Changing a nanobody against a PqqD family protein

The target is a PqqD family protein from Micromonosporaceae, possibly a single domain of it: MTGAAEPVYRVAPAGTAWRRAGDEIVVLDTTSSVYFGLDRSGALLWTRLVDGATSTELVAALTADTPVPAERAVADVRRFLDALLHHGLIQST

The starting nanobody, numbered sequentially rather than by an antibody scheme: QVQLQESGGGLVQAGGSLRLSCKASGIILSESDNTWYRQAPGKERELVALIAVFIRITTVDSVKGRFTISRDNVQNTVYLEMNNLKPEDTAVYYCNATQLSSGLSYWGQGTQVTVSS

In silico complex, binder last:
């Protein structure tokens, strides 16, 4: 079953503050004081990450909002998640 | 031919502001990772700011809250807005684009920023 054991990604419960600014989101890593600006697509994905989402769910959300080839959406979501994980803004379960 | 052209550097008093531009031709910046680096005399080049898929990051502690990276996809140009400049920000600032499809990186020639006290 391809969907079983897919990681669920979620905004880290400690050390991350964020607020919406127009159609964008500003995230602060309170431990390092690094600011992260998420554009419209990043903000869309971030709101799903607040509640928890798999990579597959994020790709679906992105392609529903922006008509891009599925392969591009998969690559973009992967790079976005990798960046967020690297900076400790999200965690997986 | 891929070209990245930085502009907007110069001499500025401490506390002042500058906006650097990096205009690209032959590469689409929205399909690339776009990075600003700086190199002060006698120091290694350091990453200052990155704009990637859906996210902008300012990674150098000394510039947090003072520098902002942005991109104008219509103009195919990346910017670095620098506020509250300090003498330690004096460096040559370089823009870099790494094309996602090929993994190839391209560099601009650099623009000098000099902050006097």
């Amino acid at each position: 079953m391809t969907g079983a054991a897919e990681p669920v990604y979620r905004v880290a419960p400690a050390g991350t503050a964020w607020r919406r600014a127009g159609d964008e989101i500003v995230v602060l890593d309170t431990t390092s004081s690094v600011y992260f600006g998420l554009d419209r697509s990043g903000a869309l994905l971030w709101t799903r990450l607040v509640d928890g989402a798999t990579s597959t769910e994020l790709v679906a959300a992105l392609t529903a909002d922006t008509p891009v080839p599925a392969e591009r959406a998969v690559a973009d979501v992967r790079r976005f998640l990798d960046a967020l994980l690297h900076h400790g803004l999200i965690q997986s379960t | 031919q891929v070209q990245l052209q930085e502009s907007g550097g110069g001499l500025v008093q401490a506390g002042g502001s500058l906006r650097l531009s990096c205009k690209a031709s032959g590469i689409i910046l929205s399909e690339s990772d776009n990075t600003w680096y700086r190199q002060a005399p006698g120091k290694e080049r350091e990453l200052v700011a990155l704009i990637a898929v859906f996210i902008r990051i300012t990674t150098v502690d000394s510039v947090k809250g003072r520098f902002t990276i942005s991109r104008d996809n219509v103009q195919n140009t990346v910017y670095l807005e620098m506020n509250n400049l300090k003498p330690e920000d004096t460096a040559v600032y370089y823009c870099n684009a790494t094309q996602l499809s090929s993994g190839l990186s391209y560099w601009g020639q650099g623009t000098q920023v000099t902050v006097s006290s």

All structures and outcomes here are computed predictions, and none has been checked by experiment.

1. What does F54T do to the starting design, our initial baseline? The binder's F54, in CDR2, rests against target D39, S41, G42, L45, L62, D76 and F80, and its backbone hydrogen-bonds to that of D39. The modelled interaction gets weaker. The mutant cannot be placed reliably on the target, so its contacts are unknown. The phenyl ring occupies a largely hydrophobic pocket between helices, and a small, polar threonine probably leaves much of it empty.

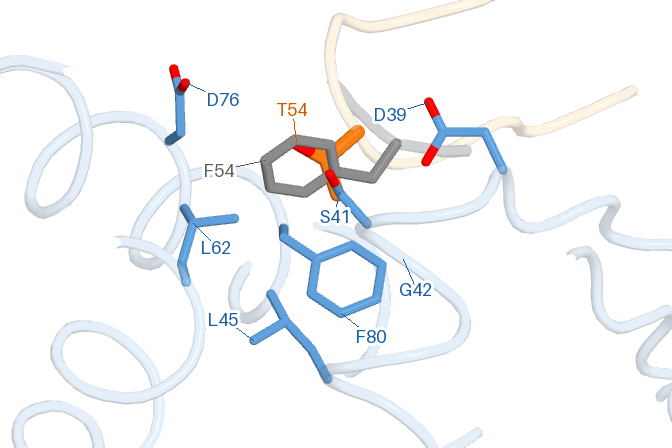
F54T laid onto the baseline pose, with the old side chain in gray, the new one in orange and target residues, including L45, L62 and F80, in blue. Dashes in these pictures mark polar contacts in a single prediction; the text counts only contacts that most of the models share.

2. How does F54S compare with the baseline, whose ring lies among target L45, L62 and F80? It ranks worse, and its position on the target is uncertain. Serine could in principle keep the backbone bond to target D39, but it offers almost no nonpolar surface. The likely lesson is that this bond needs the support of a filled pocket.

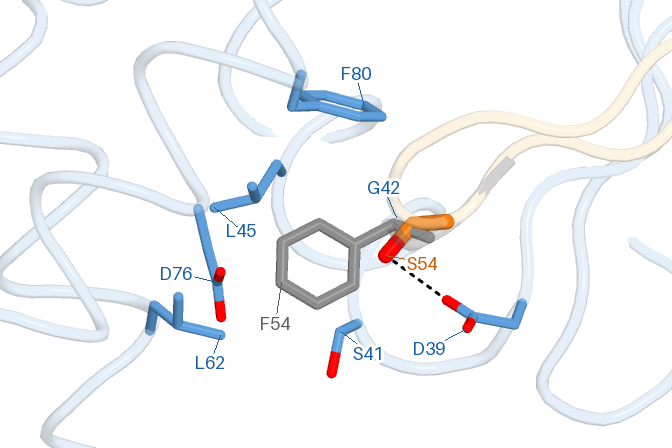
Close-up of F54S with target D39, L45, L62 and F80 among the residues drawn.

3. In CDR1, the binder's D33 forms a salt bridge with R79 on a target helix. What follows from D33Y? The mutant ranks about level with the baseline and is not kept. Y33 lies against target A83, H86 and H87, farther along that helix, and the binder shifts. Its L47, V53 and D61 gain contact with target V34, F80 and Y35, respectively, while F54 loses its packing against target D39 and I57 leaves target H87. The gains and losses plausibly cancel.

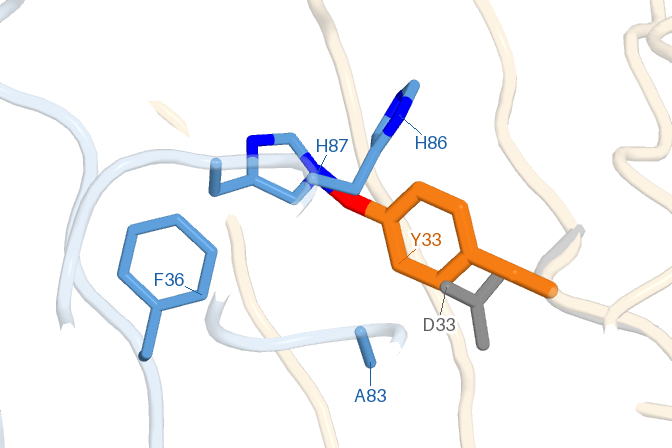
D33Y with the old binder laid onto the new pose, beside target F36, A83, H86 and H87.

4. The binder's R56, in CDR2, makes a salt bridge with target E24 and lies against target G37, to which it is hydrogen-bonded backbone to backbone. How does R56G fare? It is inferior by the score, with no dependable pose. Glycine removes the charge and the side-chain packing, and it also makes the backbone more flexible where it must meet a target strand. Any of these could contribute, and this mutant cannot separate them.

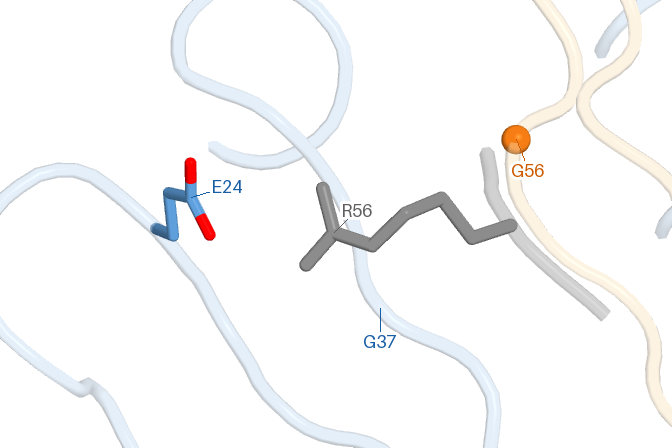
R56G laid onto the baseline pose, with target E24 and G37.

5. What is the effect of S30N, at a CDR1 serine that only grazes target R72? The ranking is essentially unchanged, so the baseline stays. N30 hydrogen-bonds through its backbone to target R79, while the binder's I57 loses contact with target H87. A hydrogen bond at the edge of an interface competes with water, which may be why this one brings no net gain.

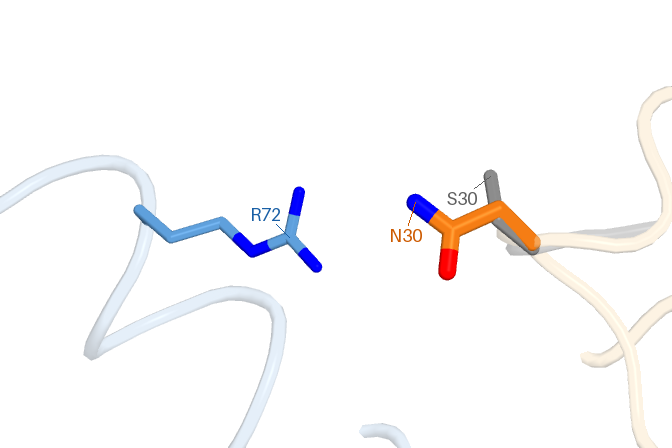
S30N with the old binder laid onto the new pose, beside target R72.

6. Does F54L change the result in the pocket formed by target G42, L45, L62 and F80, where phenylalanine sits? It does: the modelled interaction is weaker, and no trustworthy pose emerges. Leucine is hydrophobic, but it is smaller than phenylalanine and lacks a flat aromatic face. Nonpolar character alone therefore seems insufficient, and the pocket may select for size and shape as well.

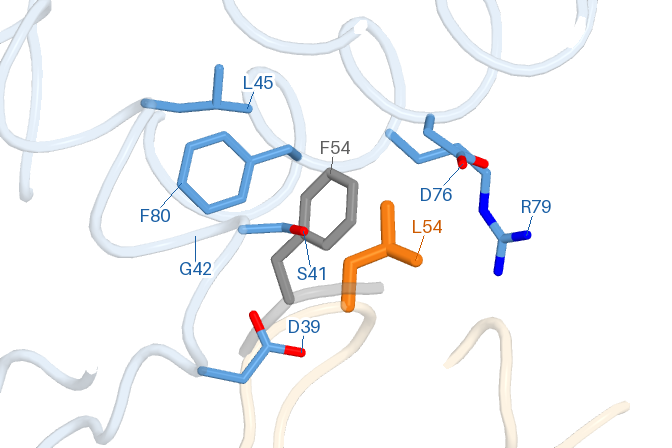
Close-up of F54L with target D39, L45, D76 and F80 among the residues drawn.

7. What happens with S30A, which removes the hydroxyl from the serine that brushes target R72? The mutant is neither superior nor inferior by the score, and it is set aside. A30 just reaches target R79, and the pose moves. The binder's V53 gains target F80, T58 settles against target Y35, and I57 forms a backbone bond with target G37. In exchange, I55 and I57 leave target F36, and F54 stops packing against target D39. The hydroxyl appears dispensable, and the rearrangement seems to be an even trade.

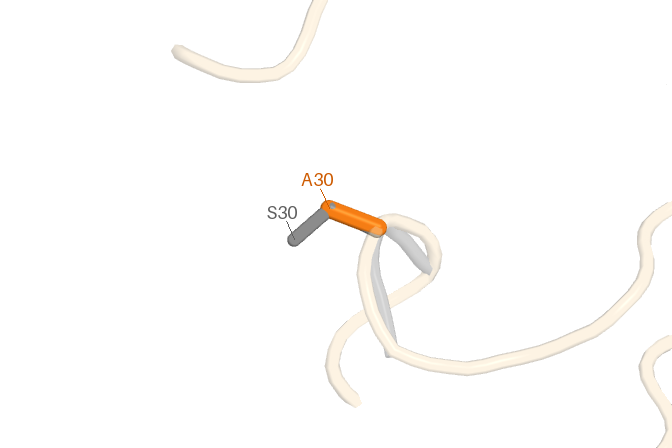
S30A with the old binder laid onto the new pose, with no target residue near enough to draw.

8. How does F54I rank, with isoleucine replacing the ring that touches target L45, L62, D76 and F80? It ranks worse than the baseline, and the prediction settles on no firm placement. Isoleucine branches close to the backbone and has a shorter reach than phenylalanine. Like leucine, it probably cannot reproduce the ring's broad contact with the pocket walls.

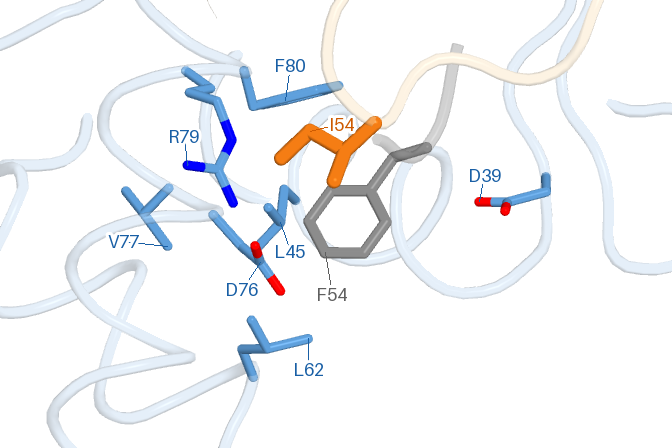
Close-up of F54I with target L45, L62, V77 and F80 among the residues drawn.

9. Where does S30Q, a longer polar side chain in place of the serine that skims target R72, leave the design? It leaves the ranking about where it was, and the baseline is retained. The pose is uncertain, however, so no contacts can be assigned and the tie deserves caution. With asparagine, alanine and glutamine all ranking like serine, the side chain at binder position 30 seems to matter little.

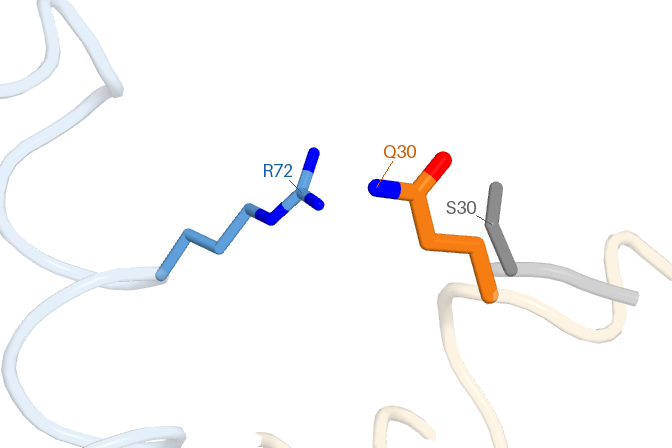
Close-up of S30Q with target R72.

10. The binder's F54 touches the acidic target residues D39 and D76 as well as L45, L62 and F80. What comes of F54R? The modelled interaction weakens, and the mutant has no well-defined pose. Arginine might pair with an aspartate, but taking the ring's place would put a charge among nonpolar side chains. The cost of stripping away its water probably outweighs any such pairing.

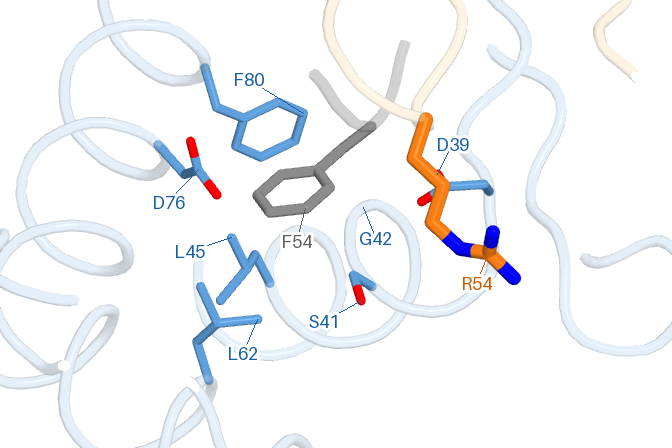
F54R laid onto the baseline pose, with target D39, L45, L62, D76 and F80 among the residues drawn.

11. The binder's T58, in CDR2, makes only glancing contact with V34 and Y35 on a target strand. What does T58S do? It ranks much the same and is not adopted. S58 keeps those faint contacts, the pose shifts, and the binder's R56 loses its salt bridge with target E24. Threonine's methyl group seems to add little. The tie also suggests that the salt bridge is not the whole reason R56 matters.

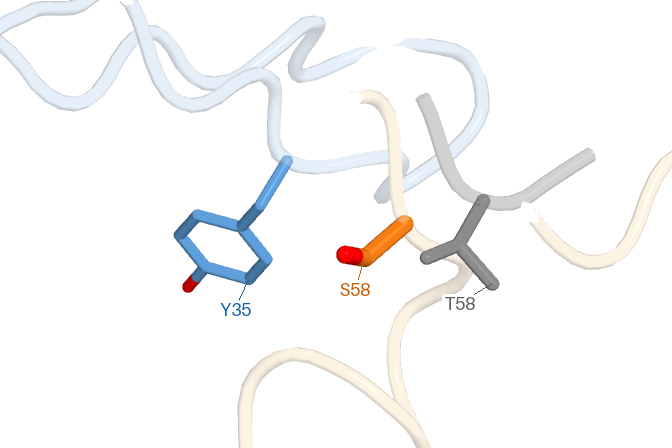
Close-up of T58S with target Y35.

12. How does the design respond to F54Q, which puts a neutral amide where the ring meets target S41, G42, L45, L62 and F80? The mutant is inferior by the score, and its placement is unreliable. Glutamine has length, but its polar tip is likely a poor match for the pocket. Small, aliphatic, charged and amide side chains have now all ranked below phenylalanine, which points to a need for its large, flat, nonpolar ring.

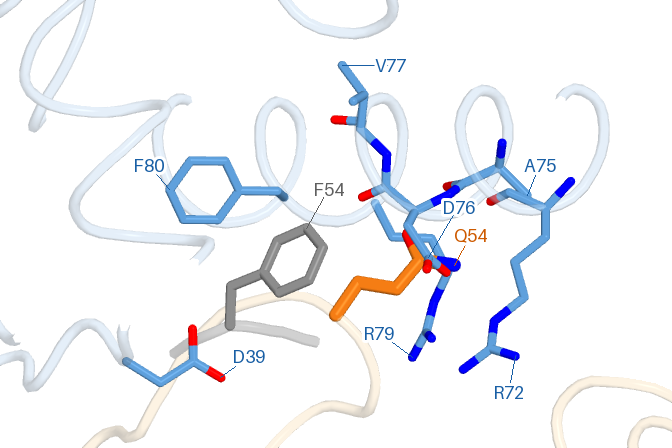
F54Q laid onto the baseline pose, with target D39, D76, V77, R79 and F80 among the residues drawn.

13. What is the result of D33Q, which replaces the aspartate paired with target R79? The modelled interaction gets stronger, and this mutant becomes the baseline. Q33 hydrogen-bonds to target H87, while the binder's E31 now lies against R79 and takes over the salt bridge. The binder's L100 moves from R79 to target D82. The likely benefit is that CDR1 now holds the helix at two points. Tyrosine also reached H87, but it made neither this hydrogen bond nor the replacement salt bridge, which may explain why it only tied.

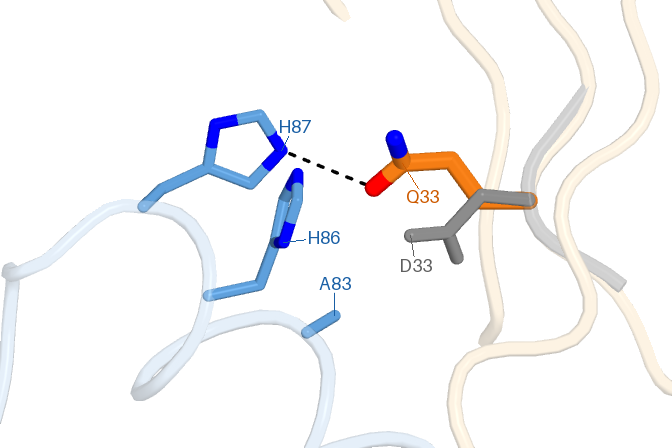
D33Q with the old binder laid onto the new pose, beside target A83, H86 and H87.

14. The binder's Q99, in CDR3, has no consistent contact with the target. How does Q99D compare with the baseline carrying D33Q? It ranks better, and the baseline now carries both changes. D99 makes no lasting contact either, so the contacts do not explain the gain. An effect on loop shape or overall charge is possible but unproven.

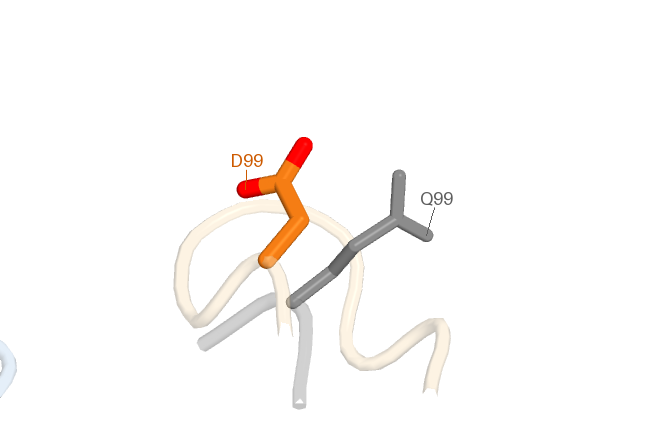
Close-up of Q99D, with no target residue near enough to draw.

15. Next door in CDR3, the binder's L100 rests on target D82 and A83. What does L100K do? The modelled interaction becomes far weaker, no credible pose is found, and the baseline stands. Although lysine could in principle pair with D82, it gives up leucine's compact nonpolar surface and brings a positive charge near target R79. Leucine's fit against the helix probably matters more than the possible salt bridge.

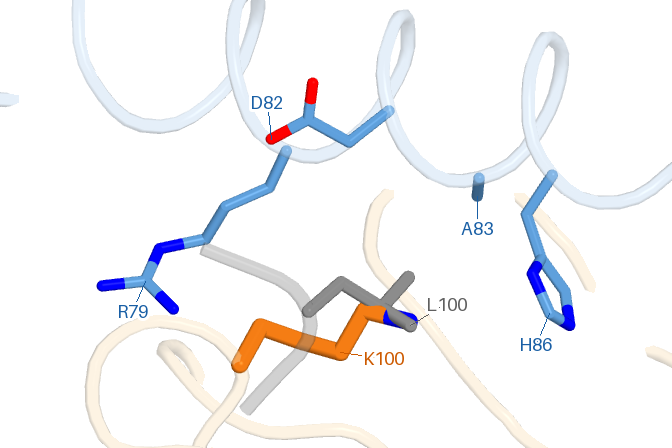
Close-up of L100K with target R79, D82, A83 and H86.

16. In the current baseline, the binder's T58 only just touches target Y35. What follows from T58G? The mutant is far superior by the score and becomes the baseline. G58 itself merely skims target V34, Y35 and F36, but its neighbours I57 and T59 gain backbone-to-backbone hydrogen bonds with target G37 and Y35, respectively. The binder's R56 also packs against target E24, while I55 loses target F36, L38 and L84. Glycine's small size and flexibility probably let CDR2 lie along the target strand as in a β-sheet. Serine, tried on the earlier baseline, did not produce this pairing.

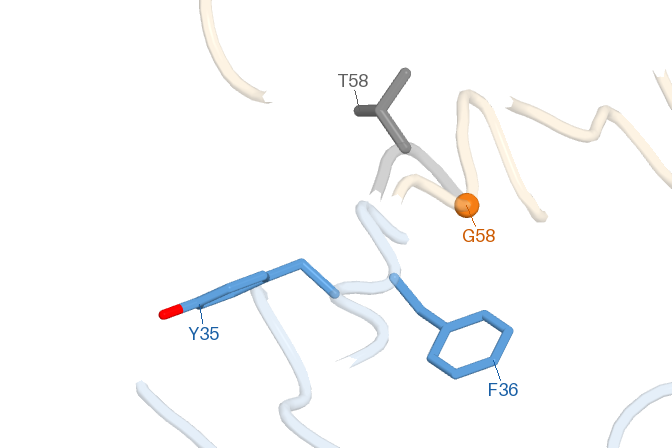
T58G with the old binder laid onto the new pose, beside target Y35 and F36.

The best design overall carries D33Q, Q99D and T58G, ranks far better than the start and has a confidently predicted interface: QVQLQESGGGLVQAGGSLRLSCKASGIILSESQNTWYRQAPGKERELVALIAVFIRIGTVDSVKGRFTISRDNVQNTVYLEMNNLKPEDTAVYYCNATDLSSGLSYWGQGTQVTVSS

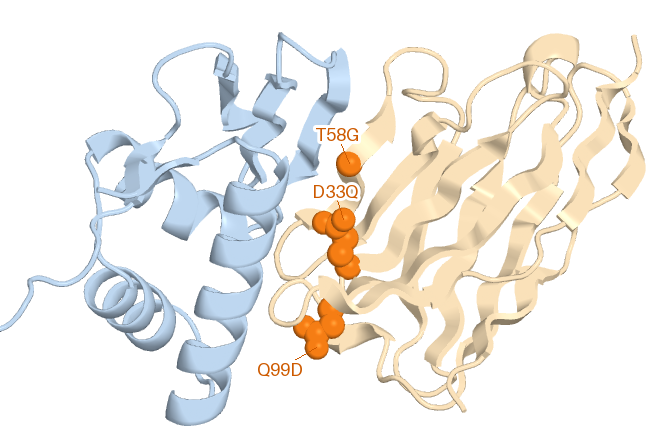
The whole final complex, with the target in pale blue, the binder in pale orange and the side chains that differ from the start as orange spheres.

What does this target want from a binder? The predictions favor phenylalanine at binder position 54, filling the pocket around target G42, L45, L62 and F80, with the nonpolar V53 and I55 against the adjoining helix. They also favor a CDR2 backbone that pairs with the target, through R56 and I57 to G37 and through T59 to Y35. Glycine at position 58 appears to permit this, and arginine at 56 adds a salt bridge to target E24.

Along the target helix, the favored arrangement has the binder's acidic E31 at R79, the amide of Q33 at H87, and the nonpolar L100 against D82, A83 and H86. Aspartate is preferred to glutamine at binder position 99 for reasons that remain unclear, and position 30 made little difference. The predictions argue against smaller, aliphatic, polar or charged substitutes for F54, against glycine at 56 and against lysine at 100.